# A minibinder on the arginine-rich face of a PadR regulator

Arginine is the signature residue of this site on a PadR family transcriptional regulator from Ilumatobacter. It recurs in both loops and helices, offering a charged tip for salt bridges and a long stem for nonpolar contact.

Target sequence: MPKHHRHHRGPHGHGRKRARRGAVGRSILTLLAEQPMNGYELMAELDERSGGKWKPSSGSIYPALKRLEHRGFIAETANDDDTKPRYELTDEGRERLGEFNAEGDGTPPWEGEVSRHGEIRGAMAELVGPARQIGRFGSTDQVEAATAAIKETTAKLYQILTDGPTEETE

Starting binder, 73 residues: NPIKALIIIYIIYNLKEIIKIIDDINEIKKELKEGDGKDKEDLLDDLEDLQAELNSLAEEVFKELKEELEEDQ

The predicted pose of the binder on its target:
């Protein structure tokens, strides 16, 4: 096995850049280091670990599994029970995961920037559904109450923008 | 109408995310053209991941926009 020197940057930049790059592949390798899993189990685990804030689709997970297998980072487990085949890390996969971890700040991918972006979008999605239902089918009183709630939330958001945290974290 | 405004803001937020993903995709394509091939497989993996994310988000935006247009009927 070739030895790799660490050349990537430390955590001197805060993680607002390219948060999407490599997150699916890193997540798969990270989870498979814990135990073998199939594609369905991986999607369910990412959903659960991110608290629903980041849910890579089957259109993301299965192609990523094929690419990782083609590159030799994962392999199907031998003699699966009566369930769908699971994957496990190869030695090369463990080395690749180590390289990813050395580049990061130790935070699992589902807790990083992808989760933060999904957190706001997820909250908005949860609000839009009930708001639409009230707007279409609600009584006059329900519409008025929902409208007041939205205006109050808007005012709070303006306060957040005006006060803005100045705190910086490590 | 505050309810409709909320829904439209959600749609716009998702459209802005789509634009960011498209920008990242274009940057990866540029890196693939100008690179020395060392990172090619990583870049292709990232490209495919971003394209899948783009497709998923575009589907959500289309669904939300279609529902708003049908409500105005």
């Amino acid at each position: 096995m070739p030895k790799h020197h660490r050349h990537h940057r430390g955590p001197h930049g805060h993680g607002r850049k390219r948060a999407r790059r490599g997150a699916v592949g890193r997540s798969i390798l990270t989870l498979l280091a814990e135990q073998p899993m199939n594609g369905y189990e991986l999607m369910a685990e990412l959903d659960e670990r991110s608290g629903g804030k980041w849910k890579p689709s089957s259109g993301s997970i299965y192609p990523a599994l094929k690419r990782l297998e083609h590159r030799g980072f994962i392999a199907e487990t031998a003699n699966d029970d009566d369930t769908k085949p699971r994957y496990e890390l190869t030695d090369e996969g463990r080395e690749r995961l180590g390289e990813f971890n050395a580049e990061g700040d130790g935070t699992p991918p589902w807790e990083g920037e992808v989760s933060r972006h999904g957190e706001i979008r997820g909250a908005m999605a949860e609000l839009v559904g009930p708001a639409r239902q009230i707007g279409r089918f609600g009584s006059t009183d329900q519409v008025e109450a929902a409208t007041a709630a939205i205006k109050e939330t808007t005012a709070k958001l303006y306060q957040i923008l005006t006060d803005g945290p100045t705190e910086e974290t490590e | 109408n505050p309810i409709k405004a909320l829904i439209i803001i959600y749609i716009i937020y998702n459209l802005k995310e789509i634009i960011k993903i498209i920008d990242d995709i274009n940057e990866i394509k540029k890196e693939l053209k100008e690179g020395d091939g060392k990172d090619k497989e990583d870049l292709l993996d990232d490209l495919e991941d971003l394209q899948a994310e783009l497709n998923s988000l575009a589907e959500e935006v289309f669904k939300e926009l279609k529902e708003e247009l049908e409500e105005d009927q």

All structures and binding effects here are model predictions, so experiments might show something different. Each candidate is made from, and compared with, the incumbent, the best design so far.

## The basic loop and the end of helix 2

How does predicted affinity respond to D46->E + A52->V? It holds steady, and the starting design stays. On binder helix 2, either acid at 46 rests against target R21 and hydrogen-bonds to the G22 backbone. Valine at 52 only grazes target G59 and S60, where alanine sat against S60.

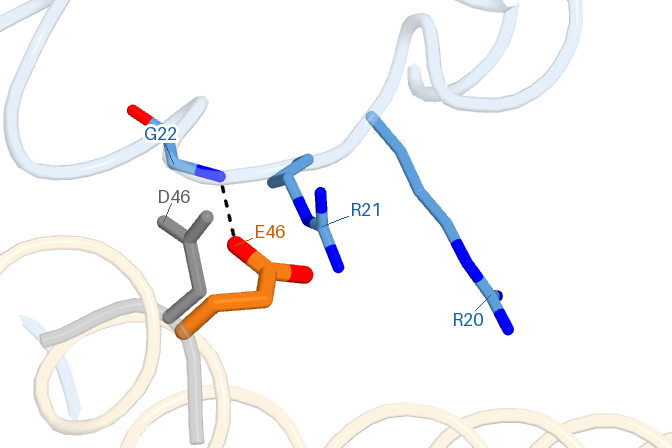
D46->E near target R20, R21 and G22, with the old side chain gray, the new one orange and target residues blue. Only one of the repeated predictions is pictured each time, with dashes for its possible hydrogen bonds; the discussion ignores those that don't recur across predictions.

Is it true that K20->E + E48->D makes a weaker predicted binder? No, modelled binding barely shifts, and neither mutation is kept. Binder position 20, on helix 1, hardly reaches target R20 with either charge. The shorter acid at 48 preserves the salt bridge to target R67.

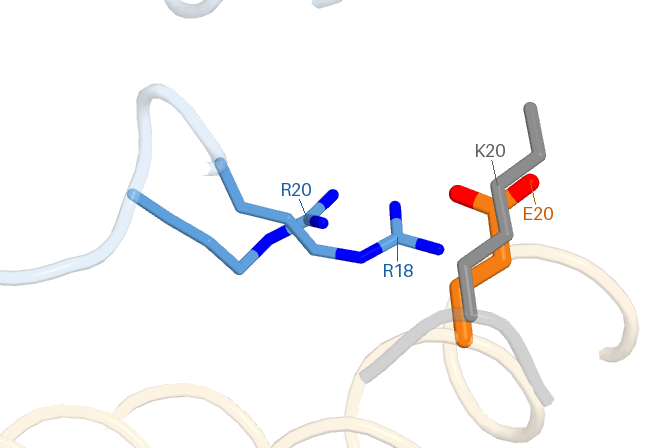
K20->E beside target R18 and R20.

If the incumbent carried E67->A + E71->Q, how would its predicted affinity compare? It is roughly unchanged, so the incumbent stays. Alanine at 67 still leans on target R132 but loses a backbone hydrogen bond to R136. Position 71, in the binder's tail, gives up a faint touch on that same arginine.

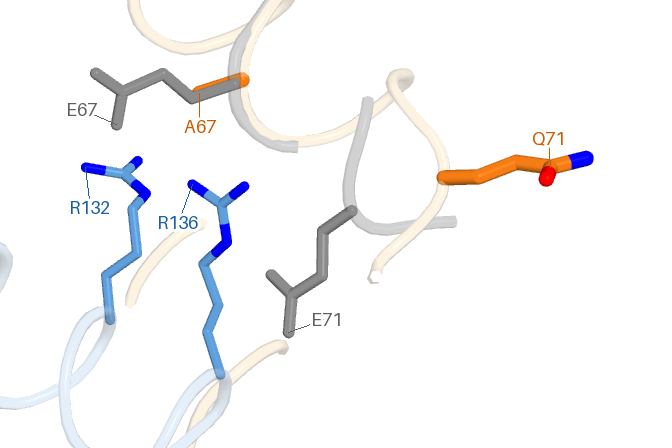
E67->A + E71->Q with target R132 and R136.

Does E64->Q + E68->P improve predicted binding? No, it is roughly neutral and is set aside. Both glutamates trade salt bridges with target R132 for hydrogen bonds, and the proline also meets target R136. These replacements may offset the lost charge pairing.

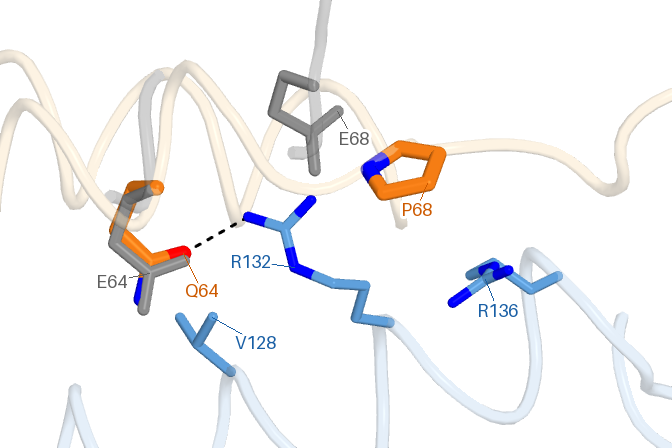
E64->Q + E68->P with target V128, R132 and R136.

## The acidic stretch of helix 2 and the face of helix 1

Is it true that D42->R + E48->D is predicted to bind less tightly? No, it binds more tightly in the model and becomes the incumbent. Position 42 abandons salt bridges with target R71 and R96 to lie against R21, despite their like charges. The binder shifts, its D45 picks up target R96, and its D48 adds contact with target V24 and A64 while holding R67. The gain may come from this reseating as a whole.

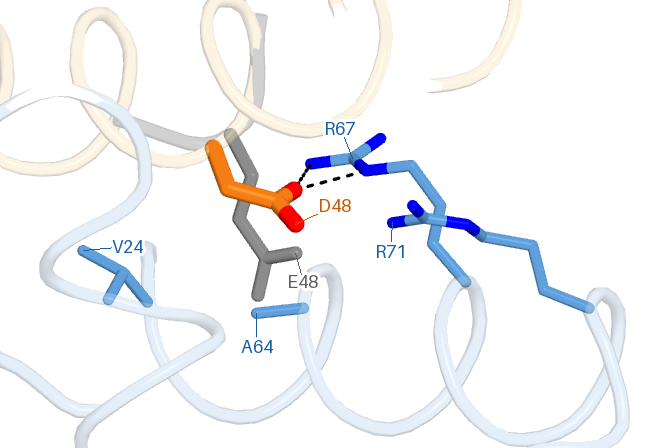
E48->D with target V24, A64, R67 and R71, the old binder laid onto the new pose.

What happens to predicted affinity with I7->D + N14->D + E17->L? It falls sharply, and the candidate is dropped. In the incumbent, I7 lies against target R132, while positions 14 and 17 only skim the surface. The candidate cannot be placed reliably, so the cause is uncertain, but a charge on helix 1's nonpolar face is plausibly costly.

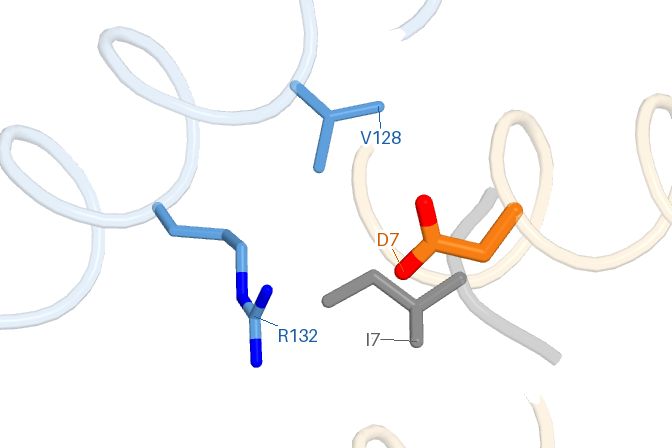
I7->D beside target V128 and R132.

Would you expect I7->V + E17->N + D49->E + E64->R to make a weaker binder? It does, much weaker by prediction, and is discarded. The incumbent's D49 hydrogen-bonds to the backbone of target G22, A23 and V24, a fit that a longer acid could spoil. Arginine at 64 would also face target R132 where a salt bridge stood. With no dependable pose, these remain suspicions.

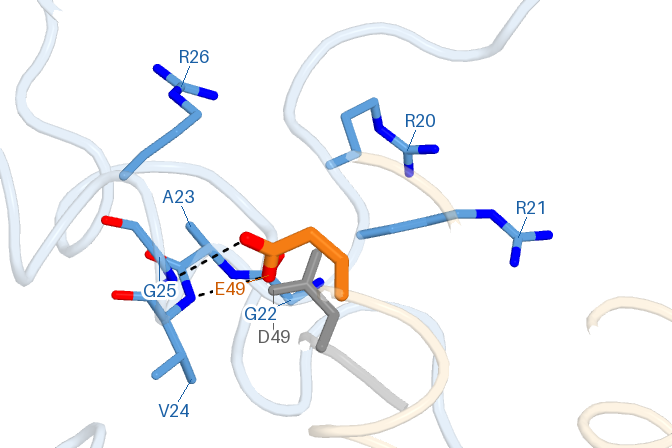
D49->E beside the target stretch from R20 to R26.

Imagine the incumbent with D45->F + D46->E + L47->W: how does predicted affinity compare? It is lower, and the incumbent stands. Phenylalanine at 45 reaches a nonpolar patch including target L29, L68, F73 and F100, but forfeits salt bridges to R71 and R96. As the binder shifts, its E46 pairs with target R21 and position 47 leaves target R67. The new contacts apparently fail to repay the losses.

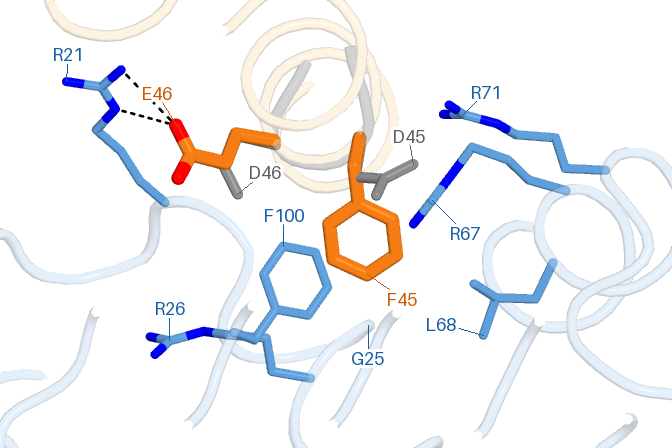
D45->F + D46->E with target R21, L68, R71 and F100, the old binder laid onto the new pose.

## The ends of the helices

Does I28->M + E71->D improve predicted binding? No, it worsens it, and neither is kept. Position 28 has no lasting target contact either way, and both acids at 71 pair with target R136, so local contacts do not explain the decline. The binder does shift, losing contacts with target R16 and R21.

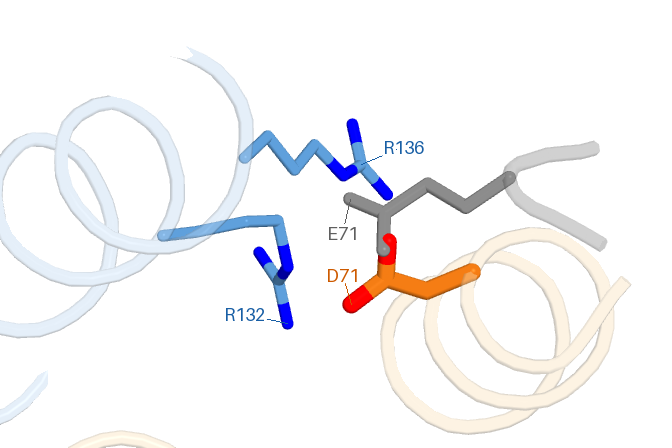
E71->D with target R132 and R136.

Is the E27->D + L44->V + E64->H candidate predicted to bind less tightly? Yes, and it is set aside. The incumbent's L44 rests on target R71 and its E64 pairs with target R132, while position 27 has no steady partner. Valine's shorter reach and histidine's lack of negative charge could both hurt, though the candidate's placement is too uncertain to tell.

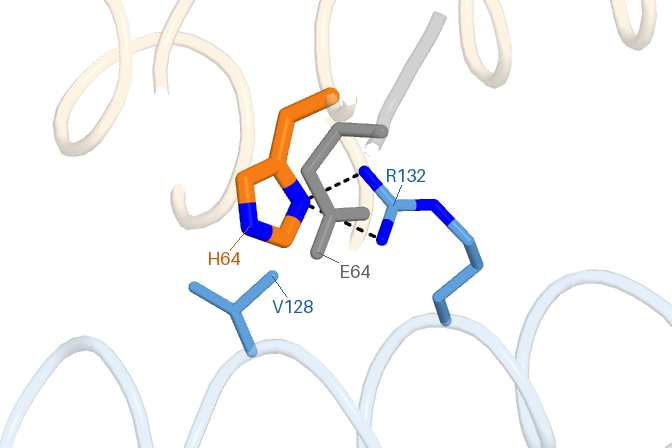
E64->H beside target V128 and R132.

How does P2->E + Y13->W + E17->A + A52->V change predicted affinity? It rises, and all four mutations carry forward. Glutamate at 2 keeps contact with target T147 and adds a salt bridge to K151. Tryptophan at 13 spreads across target I120, R121 and M124, where tyrosine met only R121. Valine at 52 settles onto target V24 and S60, while position 17 stays marginal. Fuller packing and the new charge pair probably help, but their shares cannot be separated.

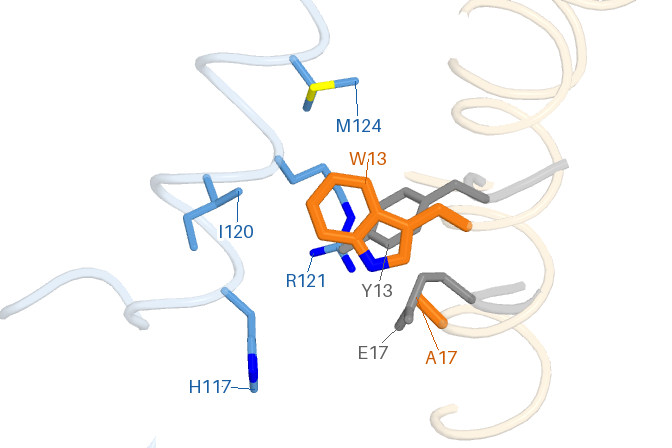
Y13->W + E17->A with target H117, I120, R121 and M124.

Is it true that D46->E + E71->D weakens predicted binding? No, it barely moves, and the incumbent remains. Position 46 loses its faint touch on the target's R20 to G22 loop. Aspartate at 71 gains a salt bridge to target R136, perhaps worth little on a flexible tail.

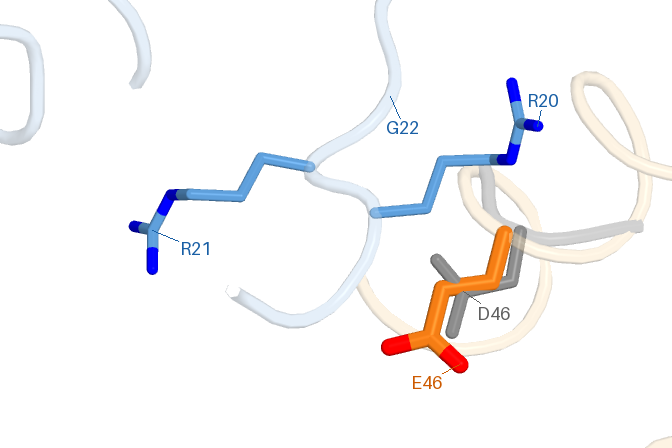
D46->E near target R20, R21 and G22.

## The middle of helix 2

Suppose the only differences are Q51->L + S56->E: how does predicted affinity compare? It is higher, making this the incumbent. Leucine at 51 replaces a hydrogen bond to target R67 with packing against it. Position 56, previously without a steady partner, now rests on target P56 and hydrogen-bonds to S57 and S60. Glutamate's length and carboxylate seem suited to these hydroxyl and backbone donors, although either mutation could supply the gain.

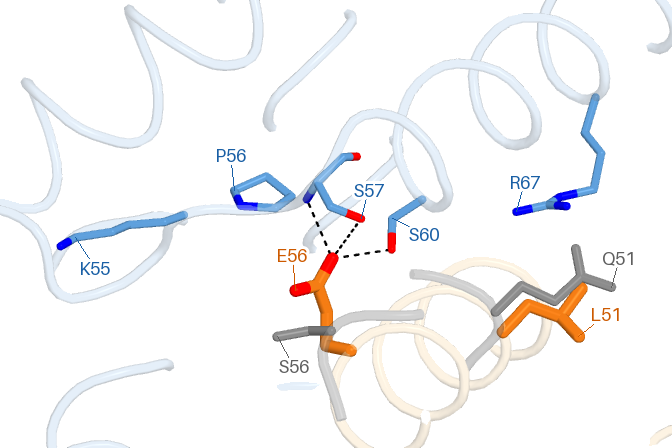
Q51->L + S56->E with target P56, S57, S60 and R67.

Does E27->K + D48->N + N55->E improve predicted binding? No, it becomes far worse, and the candidate is dropped. The incumbent's D48 bridges target R67 and R71, a charge pairing asparagine cannot supply. Its N55 hydrogen-bonds to target S57 and S60, and an acid there might repel the binder's own E56. Position 27 is peripheral. No trustworthy pose is available to check these ideas.

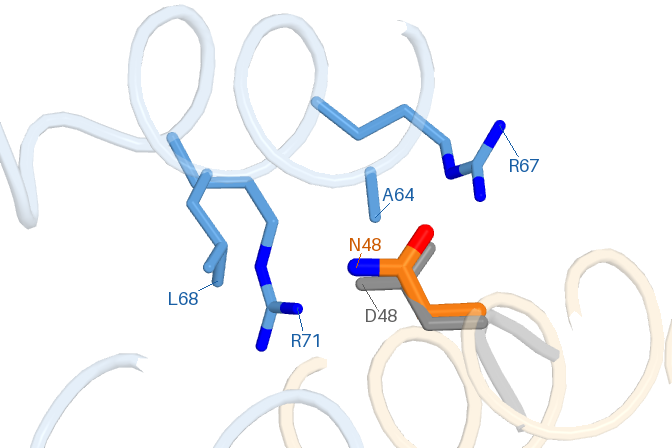
D48->N with target A64, R67, L68 and R71, the candidate laid onto the earlier design's pose.

## Around target R71 and R132

Is N14->A + L44->Q expected to loosen binding? Yes, predicted binding is weaker, so neither is kept. Alanine at 14 cannot maintain the hydrogen bond to target R121. Glutamine at 44 still lies against target R71, but may suit its stem less well than leucine does. Either change could account for the loss.

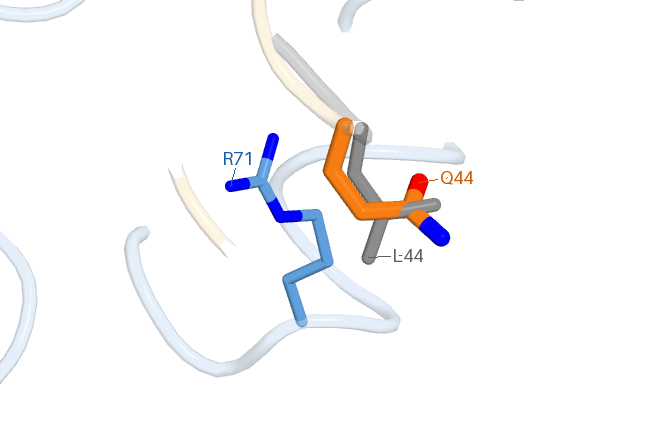
L44->Q against target R71.

What does K20->E + E41->N + D46->E do to predicted affinity? It rises, and all three mutations are adopted. Asparagine at 41 keeps a backbone hydrogen bond to target R71, exchanges the salt bridge for a hydrogen bond, and adds contact with R96. Binder positions 20 and 46 go from glancing contacts to none that last. Since D46->E also appears in neutral candidates, the fit at 41 or the removal of a positive charge near a basic target seems a likelier cause.

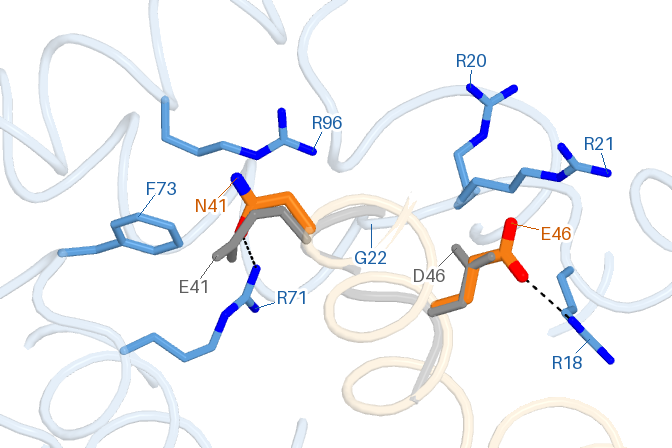
E41->N + D46->E with target R20, R21, R71, F73 and R96.

Is it true that N41->W + D45->W makes a weaker predicted binder? Yes, and the incumbent stays. Tryptophan at 41 covers target R71, F73 and R96, while the one at 45 reaches the patch around target L29, L68 and F100. Their predecessors' hydrogen bonds and salt bridges disappear. As with phenylalanine at 45, added bulk seems a poor exchange for polar pairing.

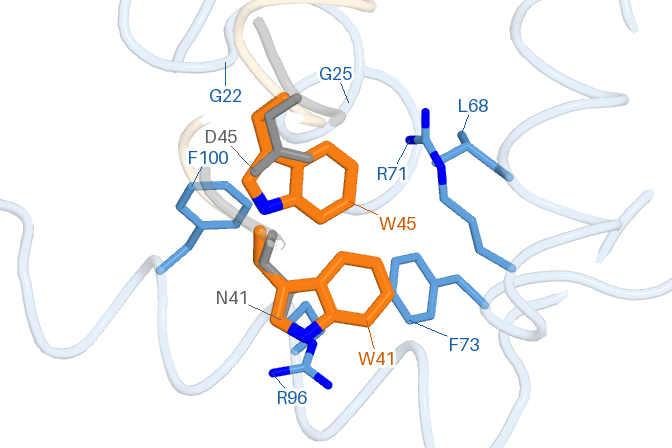
N41->W + D45->W with target L68, R71, F73, R96 and F100.

Picture the incumbent with just E64->Q + E71->D: how does its predicted affinity compare? It is comparable, and neither mutation is adopted. Position 64 trades its salt bridge with target R132 for a hydrogen bond, while position 71 gains a salt bridge to target R136. The effects may cancel, or both may be small.

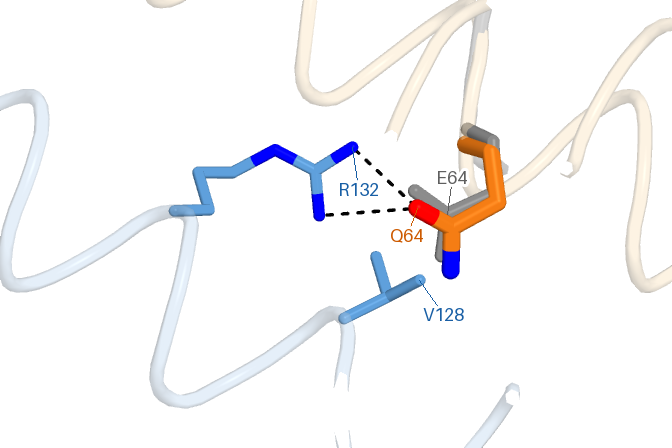
E64->Q beside target V128 and R132.

## The whole interface

The best design overall is the incumbent established by K20->E + E41->N + D46->E. It also inherits D42->R + E48->D, P2->E + Y13->W + E17->A + A52->V, and Q51->L + S56->E. Its predicted binding is far better than the starting design's, and its interface is modelled with confidence.

Final sequence: NEIKALIIIYIIWNLKAIIEIIDDINEIKKELKEGDGKDKNRLLDELDDLLVELNELAEEVFKELKEELEEDQ

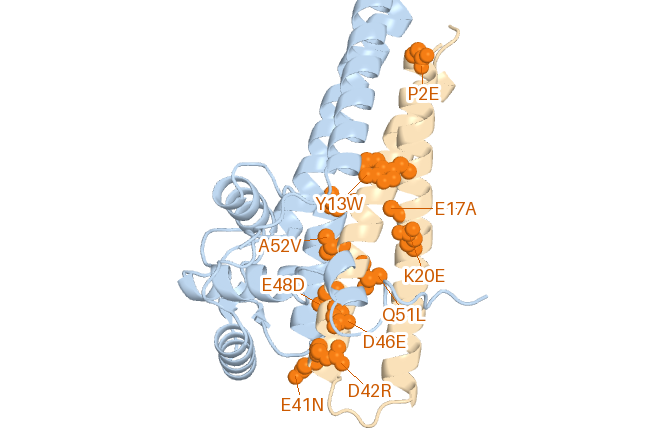
The final complex, with the target pale blue, the binder pale orange and side chains that differ from the start as orange spheres.

On binder helix 1, the predictions favor a nonpolar face. I3, L6, I7, Y10 and W13 cover the target helix running from I120 to G135, with an acid at binder position 2 reaching target K151.

On helix 2, they favor well-placed polar groups. Aspartates at 45 and 48 pair with the target's R67, R71 and R96 cluster, with asparagine at 41 alongside. Aspartate at 49 holds the target backbone from G22 to V24, and binder N55 and E56 engage target S57 and S60. Leucines at 44 and 51 and valine at 52 supply packing between these anchors. The far end is more tolerant, accepting glutamate or glutamine at 64 and several changes from 67 to 71.

The predictions argue against aromatics at 45, charge at 7, a neutral residue at 48, a longer acid at 49, arginine or histidine at 64, and replacing leucine at 44. Each warning comes from mutations made in combination, so none is established for that position alone.